# Tuning a nanobody against a minor tail protein

The starting design is a 115-residue nanobody (VHH) that the modelling cannot place with confidence anywhere on its target, a minor tail protein from Desulfobulbaceae. Every structure and binding effect here is a computed estimate, not a measurement.

Target sequence: MLQLTIDHSLLDHLAKMAGAADFQAEAARTSTLRKMRRRIETYIKRRAAKSLRIPQKALEGRFFSTSLEPGADTLRVWIGTWDISPYSIGSPAVYGIPGKSGGVRVGRRLYPGAFLAKIYTTEEKVWIRLHSKHYSPELYPTRHRPGDRGWTEHRGRFPVVRAAVPVDSVIRDVISQDGEILAREFEKVFMQELNYQVNVKGGKA

Starting design: QVQLVESGGALVQPGGSLRLSCAASGFTLSNSFLRWYRQAPGKEREWVAGMNSPNGSTSYEDSVKGRFTISRDDARNTVYLQMNSLKPEDTAVYYCNVEGYDDYWGQGTQVTVSS

Predicted starting complex, target first:
Amino acid sequence: MLQLTIDHSLLDHLAKMAGAADFQAEAARTSTLRKMRRRIETYIKRRAAKSLRIPQKALEGRFFSTSLEPGADTLRVWIGTWDISPYSIGSPAVYGIPGKSGGVRVGRRLYPGAFLAKIYTTEEKVWIRLHSKHYSPELYPTRHRPGDRGWTEHRGRFPVVRAAVPVDSVIRDVISQDGEILAREFEKVFMQELNYQVNVKGGKA
Amino acid sequence: QVQLVESGGALVQPGGSLRLSCAASGFTLSNSFLRWYRQAPGKEREWVAGMNSPNGSTSYEDSVKGRFTISRDDARNTVYLQMNSLKPEDTAVYYCNVEGYDDYWGQGTQVTVSS
């Protein structure tokens, strides 16, 4: 789980330089945090989905944030980093000649040497043999999860690994590489909100 | 064994309320990301609501915000979805899911909203 925290200390300085009263600065800060909550989620989804070659929809349901009550001065965003099932990206389809040049395609992603089967699950999944020349830990992260019944019984004789889309490193890279972009966007939105409070609403409480 | 069992689906009239349950066994819900999904006939399974159980944060799909509430009962190891002001477009089979168990989709529970 990743956490992103917005530092508000710069905002106090900017409000002072703009000549804002305390209640104007507070209102601008709260409005800015509410707008940025959605912009951060949209930005990270877009960048990560592009890098992973998946639809943004596949990244739904993993963003959580603090409640932004009136007077809030901090935004925290928690991002779930669990792997995505290939079935969340699209409908898997077999291509080529099984056992020779074939594999599985899921949307824009290819899984050479993979096959579809119901192995220790109630639903069809995308699998590869552990010793396939097409195996890679990037496409087939090896995990021991509680309740993974299929792993133990067939490990020694017919080892297979399920395809998954790891998102943790990509999301960490987006945050580390694009942190300045998000910070500048935050400052821009704050200055717009501050101008609204000071010059449009007329400075009333 | 890890197991998630959905229940509480019913036929209700528009504007009605319903509470879905998801009983967990083989693990403890309090350290997990909990999710509700739904699937209408001929459509893809879509995310509806989620809870970051360690800190209690919740998240909702836009069309259900203010109408649906996700909650947890640690004593019963059960997650709930309270559904109020139900609409015909909420008609679907509802599934619960937990981080790390994406390959475990049960039969779900049918919710039908119709006059």

Residues are numbered sequentially along each chain, not by an antibody scheme. Each trial mutates the working design, meaning the best nanobody so far.

## Trial 1

Binder Asn55 in CDR2 and Gly100 in CDR3 have no reliable contacts. Statement: aspartate in place of Asn55, with alanine in place of Gly100, would impair predicted recognition of the target. True?

Prediction: True, recognition is expected to suffer. The variant has no dependable pose either, so contacts cannot explain the drop. The working design stays.

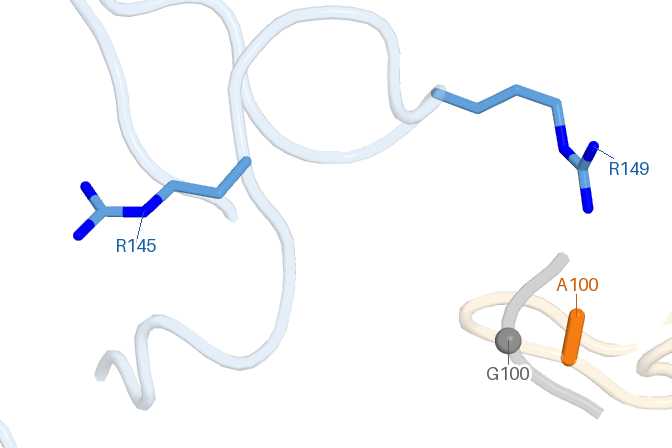
Alanine in place of Gly100 near target Arg145 and Arg149, with the old side chain gray, the new one orange and target residues blue. These views use one predicted model apiece and draw its polar contacts as dashes; the text counts only contacts that most of the models share.

## Trial 2

Binder Tyr104 in CDR3 has no established partner. Is modelled complex formation favoured or disfavoured by proline in place of Tyr104?

Prediction: Disfavoured, and the mutation is dropped. The placement remains uncertain. Proline restricts the backbone, which may not suit this loop.

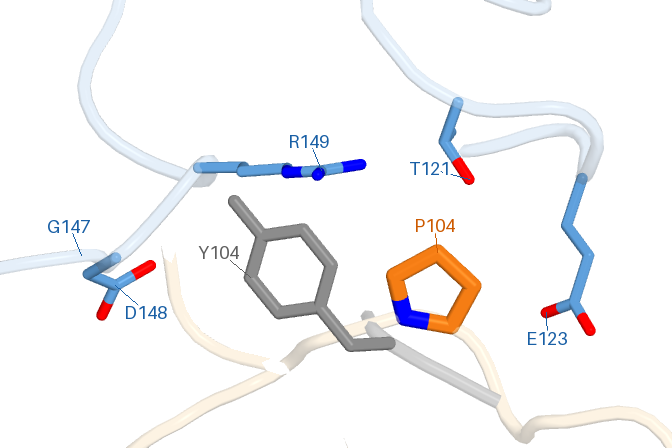
Proline in place of Tyr104, with target Thr121, Glu123 and Asp148.

## Trial 3

Binder Tyr101 and Asp103, both in CDR3, also lack defined contacts. Suppose you could order a variant with phenylalanine in place of Tyr101 and tyrosine in place of Asp103. Is it expected to bind better or worse than the working design?

Prediction: Worse, so neither mutation is kept. The pair removes a hydroxyl at one position and a negative charge at the other, but without a credible pose the cause stays open.

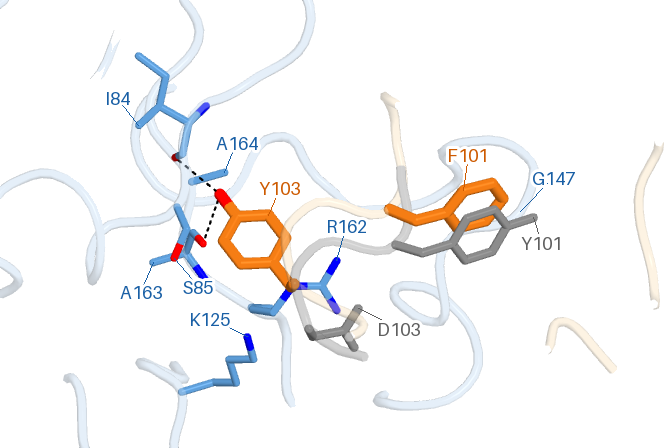
Phenylalanine in place of Tyr101 and tyrosine in place of Asp103, with target Lys125, Gly147 and Arg162.

## Trial 4

Binder Gly100 still has no known partner. Would serine in place of Gly100 make the binder better?

Prediction: Probably not; it looks worse and is set aside. No reliable pose appears. Both variants that add a side chain here lose ground, so the loop may need glycine's flexibility.

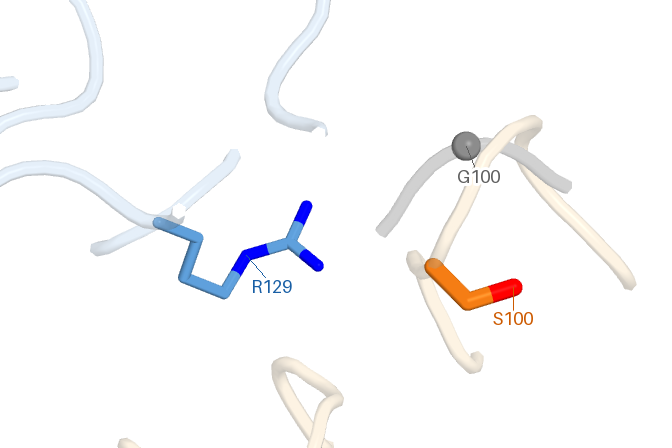
Serine in place of Gly100 near target Arg129, with the old binder overlaid on the new pose.

## Trial 5

Neither binder Phe33 in CDR1 nor Tyr101 can yet be placed against the target. What does leucine in place of Phe33, with phenylalanine in place of Tyr101, do to predicted affinity?

Prediction: It reduces the computed affinity, and the starting design stands. The pose is still unresolved, leaving no contacts to explain the loss.

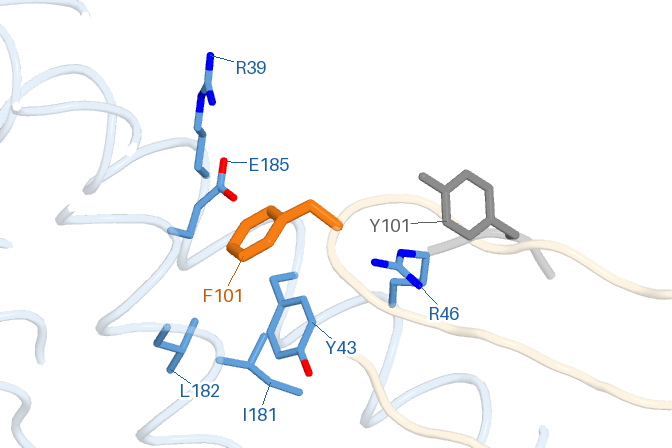
Phenylalanine in place of Tyr101 near target Arg39, Tyr43 and Arg46, with the old binder overlaid on the new pose.

## Trial 6

Binder Ser57 in CDR2 and Tyr104 have no settled contacts. Statement: alanine in place of Ser57, with arginine in place of Tyr104, would impair predicted recognition. True?

Prediction: Not true; modelled recognition improves, and both mutations enter the working design. A pose emerges in which Ala57 rests against Trp78, on a target strand, while Arg104 finds no lasting partner. A methyl group plausibly suits that aromatic surface better than a hydroxyl, though the credit cannot be divided between the mutations.

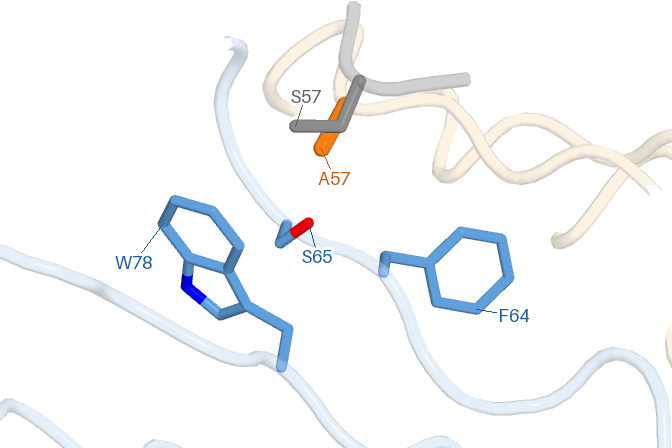
Alanine in place of Ser57, with target Phe64, Ser65 and Trp78.

## Trial 7

Binder Tyr101 now grazes target Arg162. Is modelled complex formation favoured or disfavoured by phenylalanine in place of Tyr101?

Prediction: Neither; it is about the same, and tyrosine stays. Phe101 only brushes target Pro146 and Gly147. With either ring so loosely engaged, the hydroxyl seems to matter little.

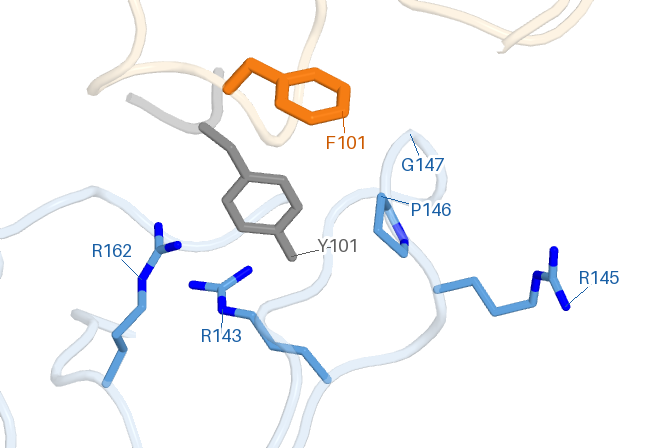
Phenylalanine in place of Tyr101, with target Pro146, Gly147 and Arg162.

## Trial 8

Binder Met51 in CDR2 lightly touches target Phe64, while Asp103 lies against target Thr121 and forms a salt bridge with target Arg162. Is a variant with tryptophan in place of both Met51 and Asp103 expected to bind better or worse?

Prediction: Much worse; predicted binding drops sharply and the pair is rejected. The pose is no longer reliable. Added bulk at either site, or the loss of aspartate's charge, could be responsible.

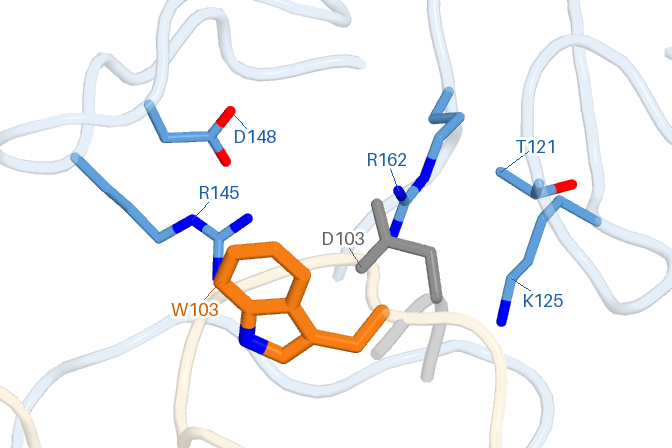
Tryptophan in place of Asp103, overlaid on the earlier pose, with target Thr121, Lys125 and Arg162.

## Trial 9

Binder Asp103 retains its contact with target Thr121 and its salt bridge to target Arg162. Would asparagine in place of Asp103 make the binder better?

Prediction: Probably not; it looks far worse, and aspartate stays. The model again fails to seat the nanobody. Asparagine is nearly the same size but neutral, so this single mutation points to the negative charge as the important feature. That also fits the losses in the variants carrying tyrosine or tryptophan here.

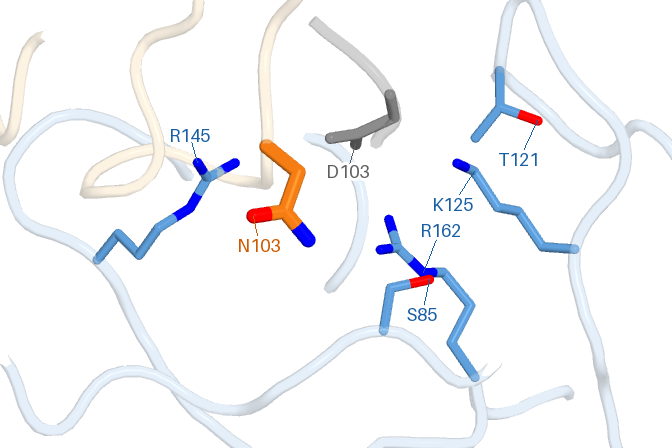
Asparagine in place of Asp103, overlaid on the earlier pose, with target Thr121, Lys125 and Arg162.

## Trial 10

Binder Asn52 in CDR2 packs against target Phe64, and Tyr101 skims target Arg162. What does methionine in place of Asn52, with arginine in place of Tyr101, do to predicted affinity?

Prediction: It raises the computed affinity, and both mutations are carried forward. Met52 spans target Phe64 and Trp78, as a longer, nonpolar side chain can. Arg101 forms a salt bridge with target Asp148, though it also sits near the like charge of target Arg145.

Binder Ala57 additionally reaches target Phe64 and Ser65, and binder Thr58 gains a backbone-to-backbone hydrogen bond with that serine. Binder Phe33 loses a contact with target Met1. Either mutation could drive the gain.

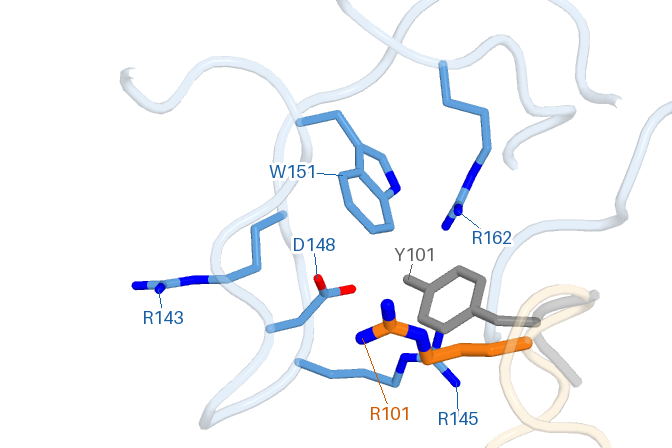
Arginine in place of Tyr101, with target Arg145, Asp148 and Arg162.

## Trial 11

Binder Phe33 lies against target Phe64 and Trp82, and Ala57 against target Phe64, Ser65 and Trp78. Statement: methionine in place of Phe33, with leucine in place of Ala57, would impair predicted recognition. True?

Prediction: True, modelled recognition weakens, so neither is adopted. Met33 keeps both partners, but Leu57 keeps only Trp78. Binder Thr58 loses its backbone bond to target Ser65, and binder Trp47 loses one to target Glu60. Leucine may push CDR2 away from the target strand, though losing the ring at 33 could also contribute.

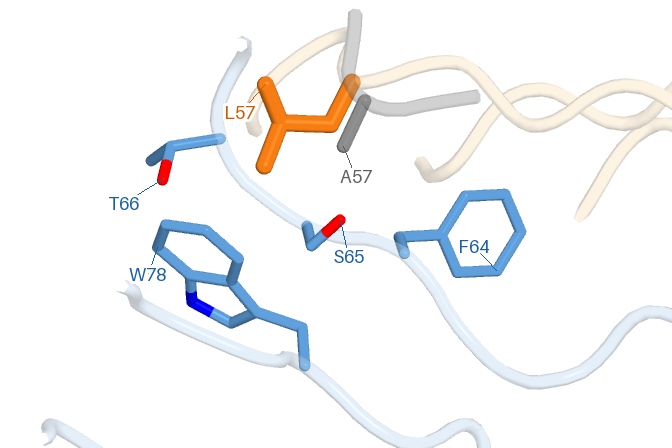
Leucine in place of Ala57, with target Phe64, Ser65 and Trp78.

## Trial 12

Binder Phe33 contacts target Phe64 and Trp82, while Gly50 in CDR2 just reaches that same Phe64. Is modelled complex formation favoured or disfavoured by aspartate in place of Phe33 and leucine in place of Gly50?

Prediction: Strongly disfavoured, and the working design stands. No trustworthy pose survives. Aspartate would put a charge against aromatic rings, and leucine may crowd a spot that glycine leaves open. Either could be enough.

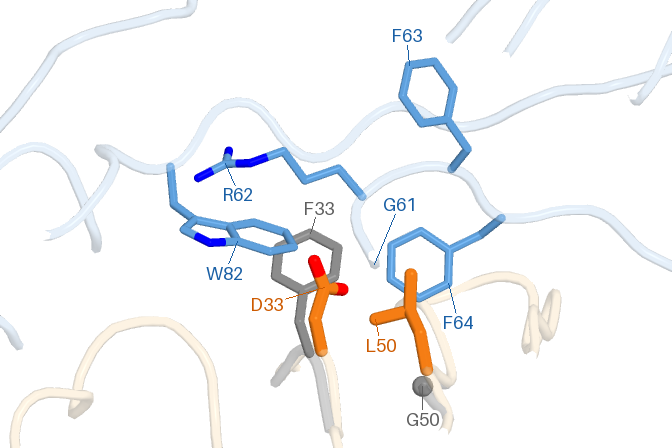
Aspartate in place of Phe33 and leucine in place of Gly50, overlaid on the earlier pose, with target Phe64 and Trp82.

## Trial 13

Binder Met52 covers target Phe64 and Trp78, whereas Asn55 only skims Trp78. Is a variant with phenylalanine in place of Met52 and methionine in place of Asn55 expected to bind better or worse?

Prediction: Better; predicted binding improves, and this becomes the working design. Phe52 holds both aromatic partners, and Met55 now packs against target Trp78. Binder Phe33 picks up target Gly80, although binder Trp47 loses its backbone hydrogen bond to target Glu60. Together, the mutations probably give the aromatic patch fuller nonpolar cover.

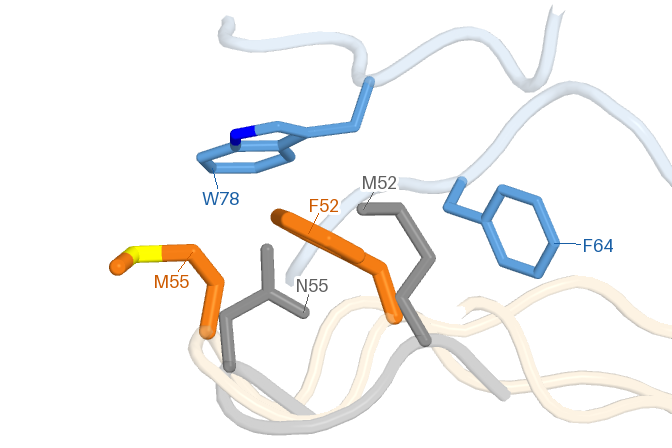
Phenylalanine in place of Met52 and methionine in place of Asn55, with target Phe64 and Trp78.

## Trial 14

In CDR3, binder Glu99 leans on target Trp82, and Asp102 forms a salt bridge with target Lys125. Would serine in place of Glu99, with isoleucine in place of Asp102, make the binder better?

Prediction: Probably not; it looks far worse, and both acids stay. Ser99 still meets Trp82, but Ile102 has no stable partner. The lost salt bridge is a likely cause, though removing two negative charges together leaves their separate roles unclear.

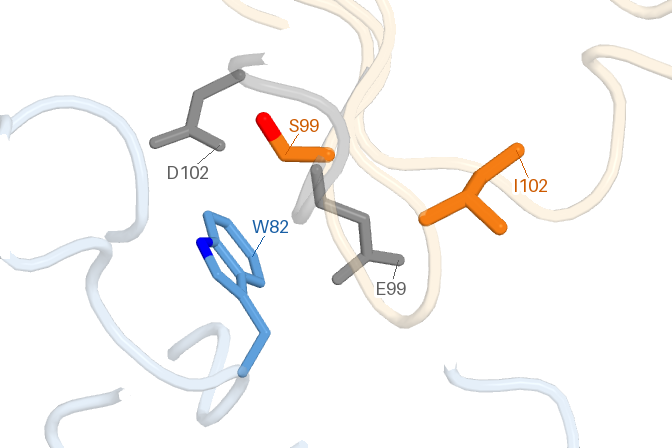
Serine in place of Glu99 and isoleucine in place of Asp102 near target Trp82, with the old binder overlaid on the new pose.

## Trial 15

Binder Phe52 sits against target Phe64 and Trp78, and Gly56 in CDR2 grazes target Thr66. What does tyrosine in place of Phe52, with leucine in place of Gly56, do to predicted affinity?

Prediction: It leaves the computed affinity about level, and the pair is not kept. Tyr52 has the same partners, and Leu56 still only grazes Thr66. The extra atoms appear to find little to do.

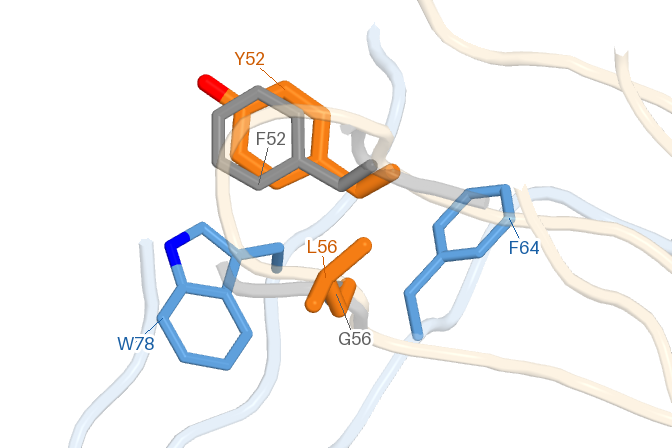
Tyrosine in place of Phe52 and leucine in place of Gly56, with target Phe64 and Trp78.

## Trial 16

Binder Ser53 in CDR2 makes no consistent target contact. Statement: threonine in place of Ser53 would impair predicted recognition. True?

Prediction: Not true; modelled recognition improves, and threonine is kept. Thr53 has no steady partner either, so contacts do not explain the gain. Its branched side chain might stabilize the loop.

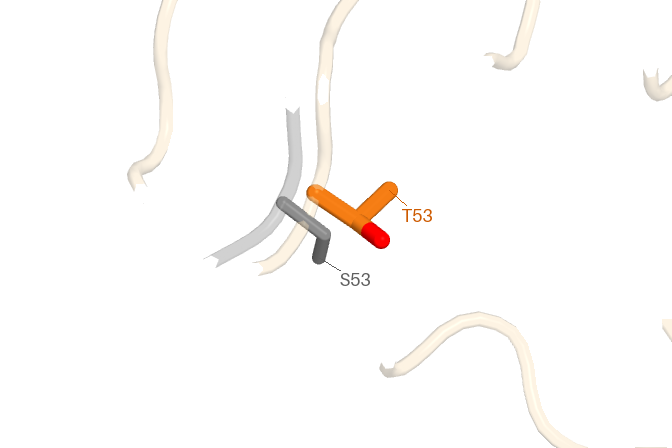
Threonine in place of Ser53, with no target residue close enough to draw.

## What this target wants

The best design overall carries Phe52, Thr53, Met55, Ala57, Arg101 and Arg104. It is predicted to bind far better than the start, with a confidently modelled interface.

Final design: QVQLVESGGALVQPGGSLRLSCAASGFTLSNSFLRWYRQAPGKEREWVAGMFTPMGATSYEDSVKGRFTISRDDARNTVYLQMNSLKPEDTAVYYCNVEGRDDRWGQGTQVTVSS

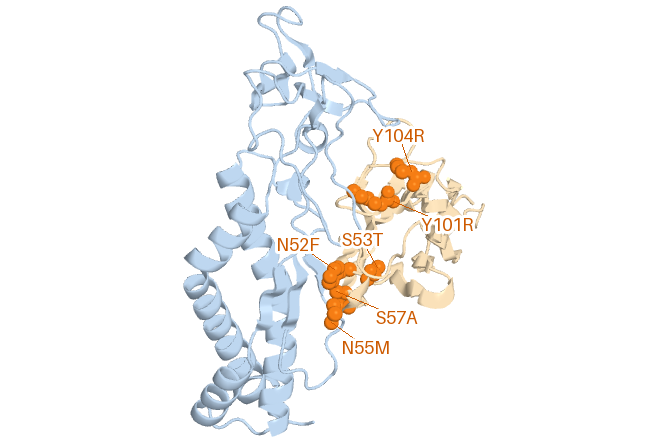
The whole final complex, with the target pale blue, the binder pale orange and side chains that differ from the start as orange spheres.

The predictions favor nonpolar cover for target Phe64, Trp78 and Trp82: rings at binder positions 33 and 52, methionine at 55 and a small alanine at 57. Beside them, binder Thr58 and Ser59 hydrogen-bond to the target backbone at Ser65 and Phe63.

They also favor an acidic CDR3, most clearly Asp103, which finally pairs with target Lys125 despite lying near target Glu123. Binder Glu99 packs against target Trp82. The earlier salt bridges of binder Arg101 and Asp102 are not among the final contacts, so those pairings are less certain.

Unmutated binder residues complete the interface. Arg35 and Trp47 engage target Glu60 and Gly61, Arg45 and Trp105 meet target Glu123, and Asp62 pairs with target Arg38.

Above all, the predictions argue against neutralizing binder Asp103. More tentatively, since these mutations came in pairs, they discourage removing the acids at 99 and 102, placing a charge at 33, or adding bulk at 50, 51 or 57.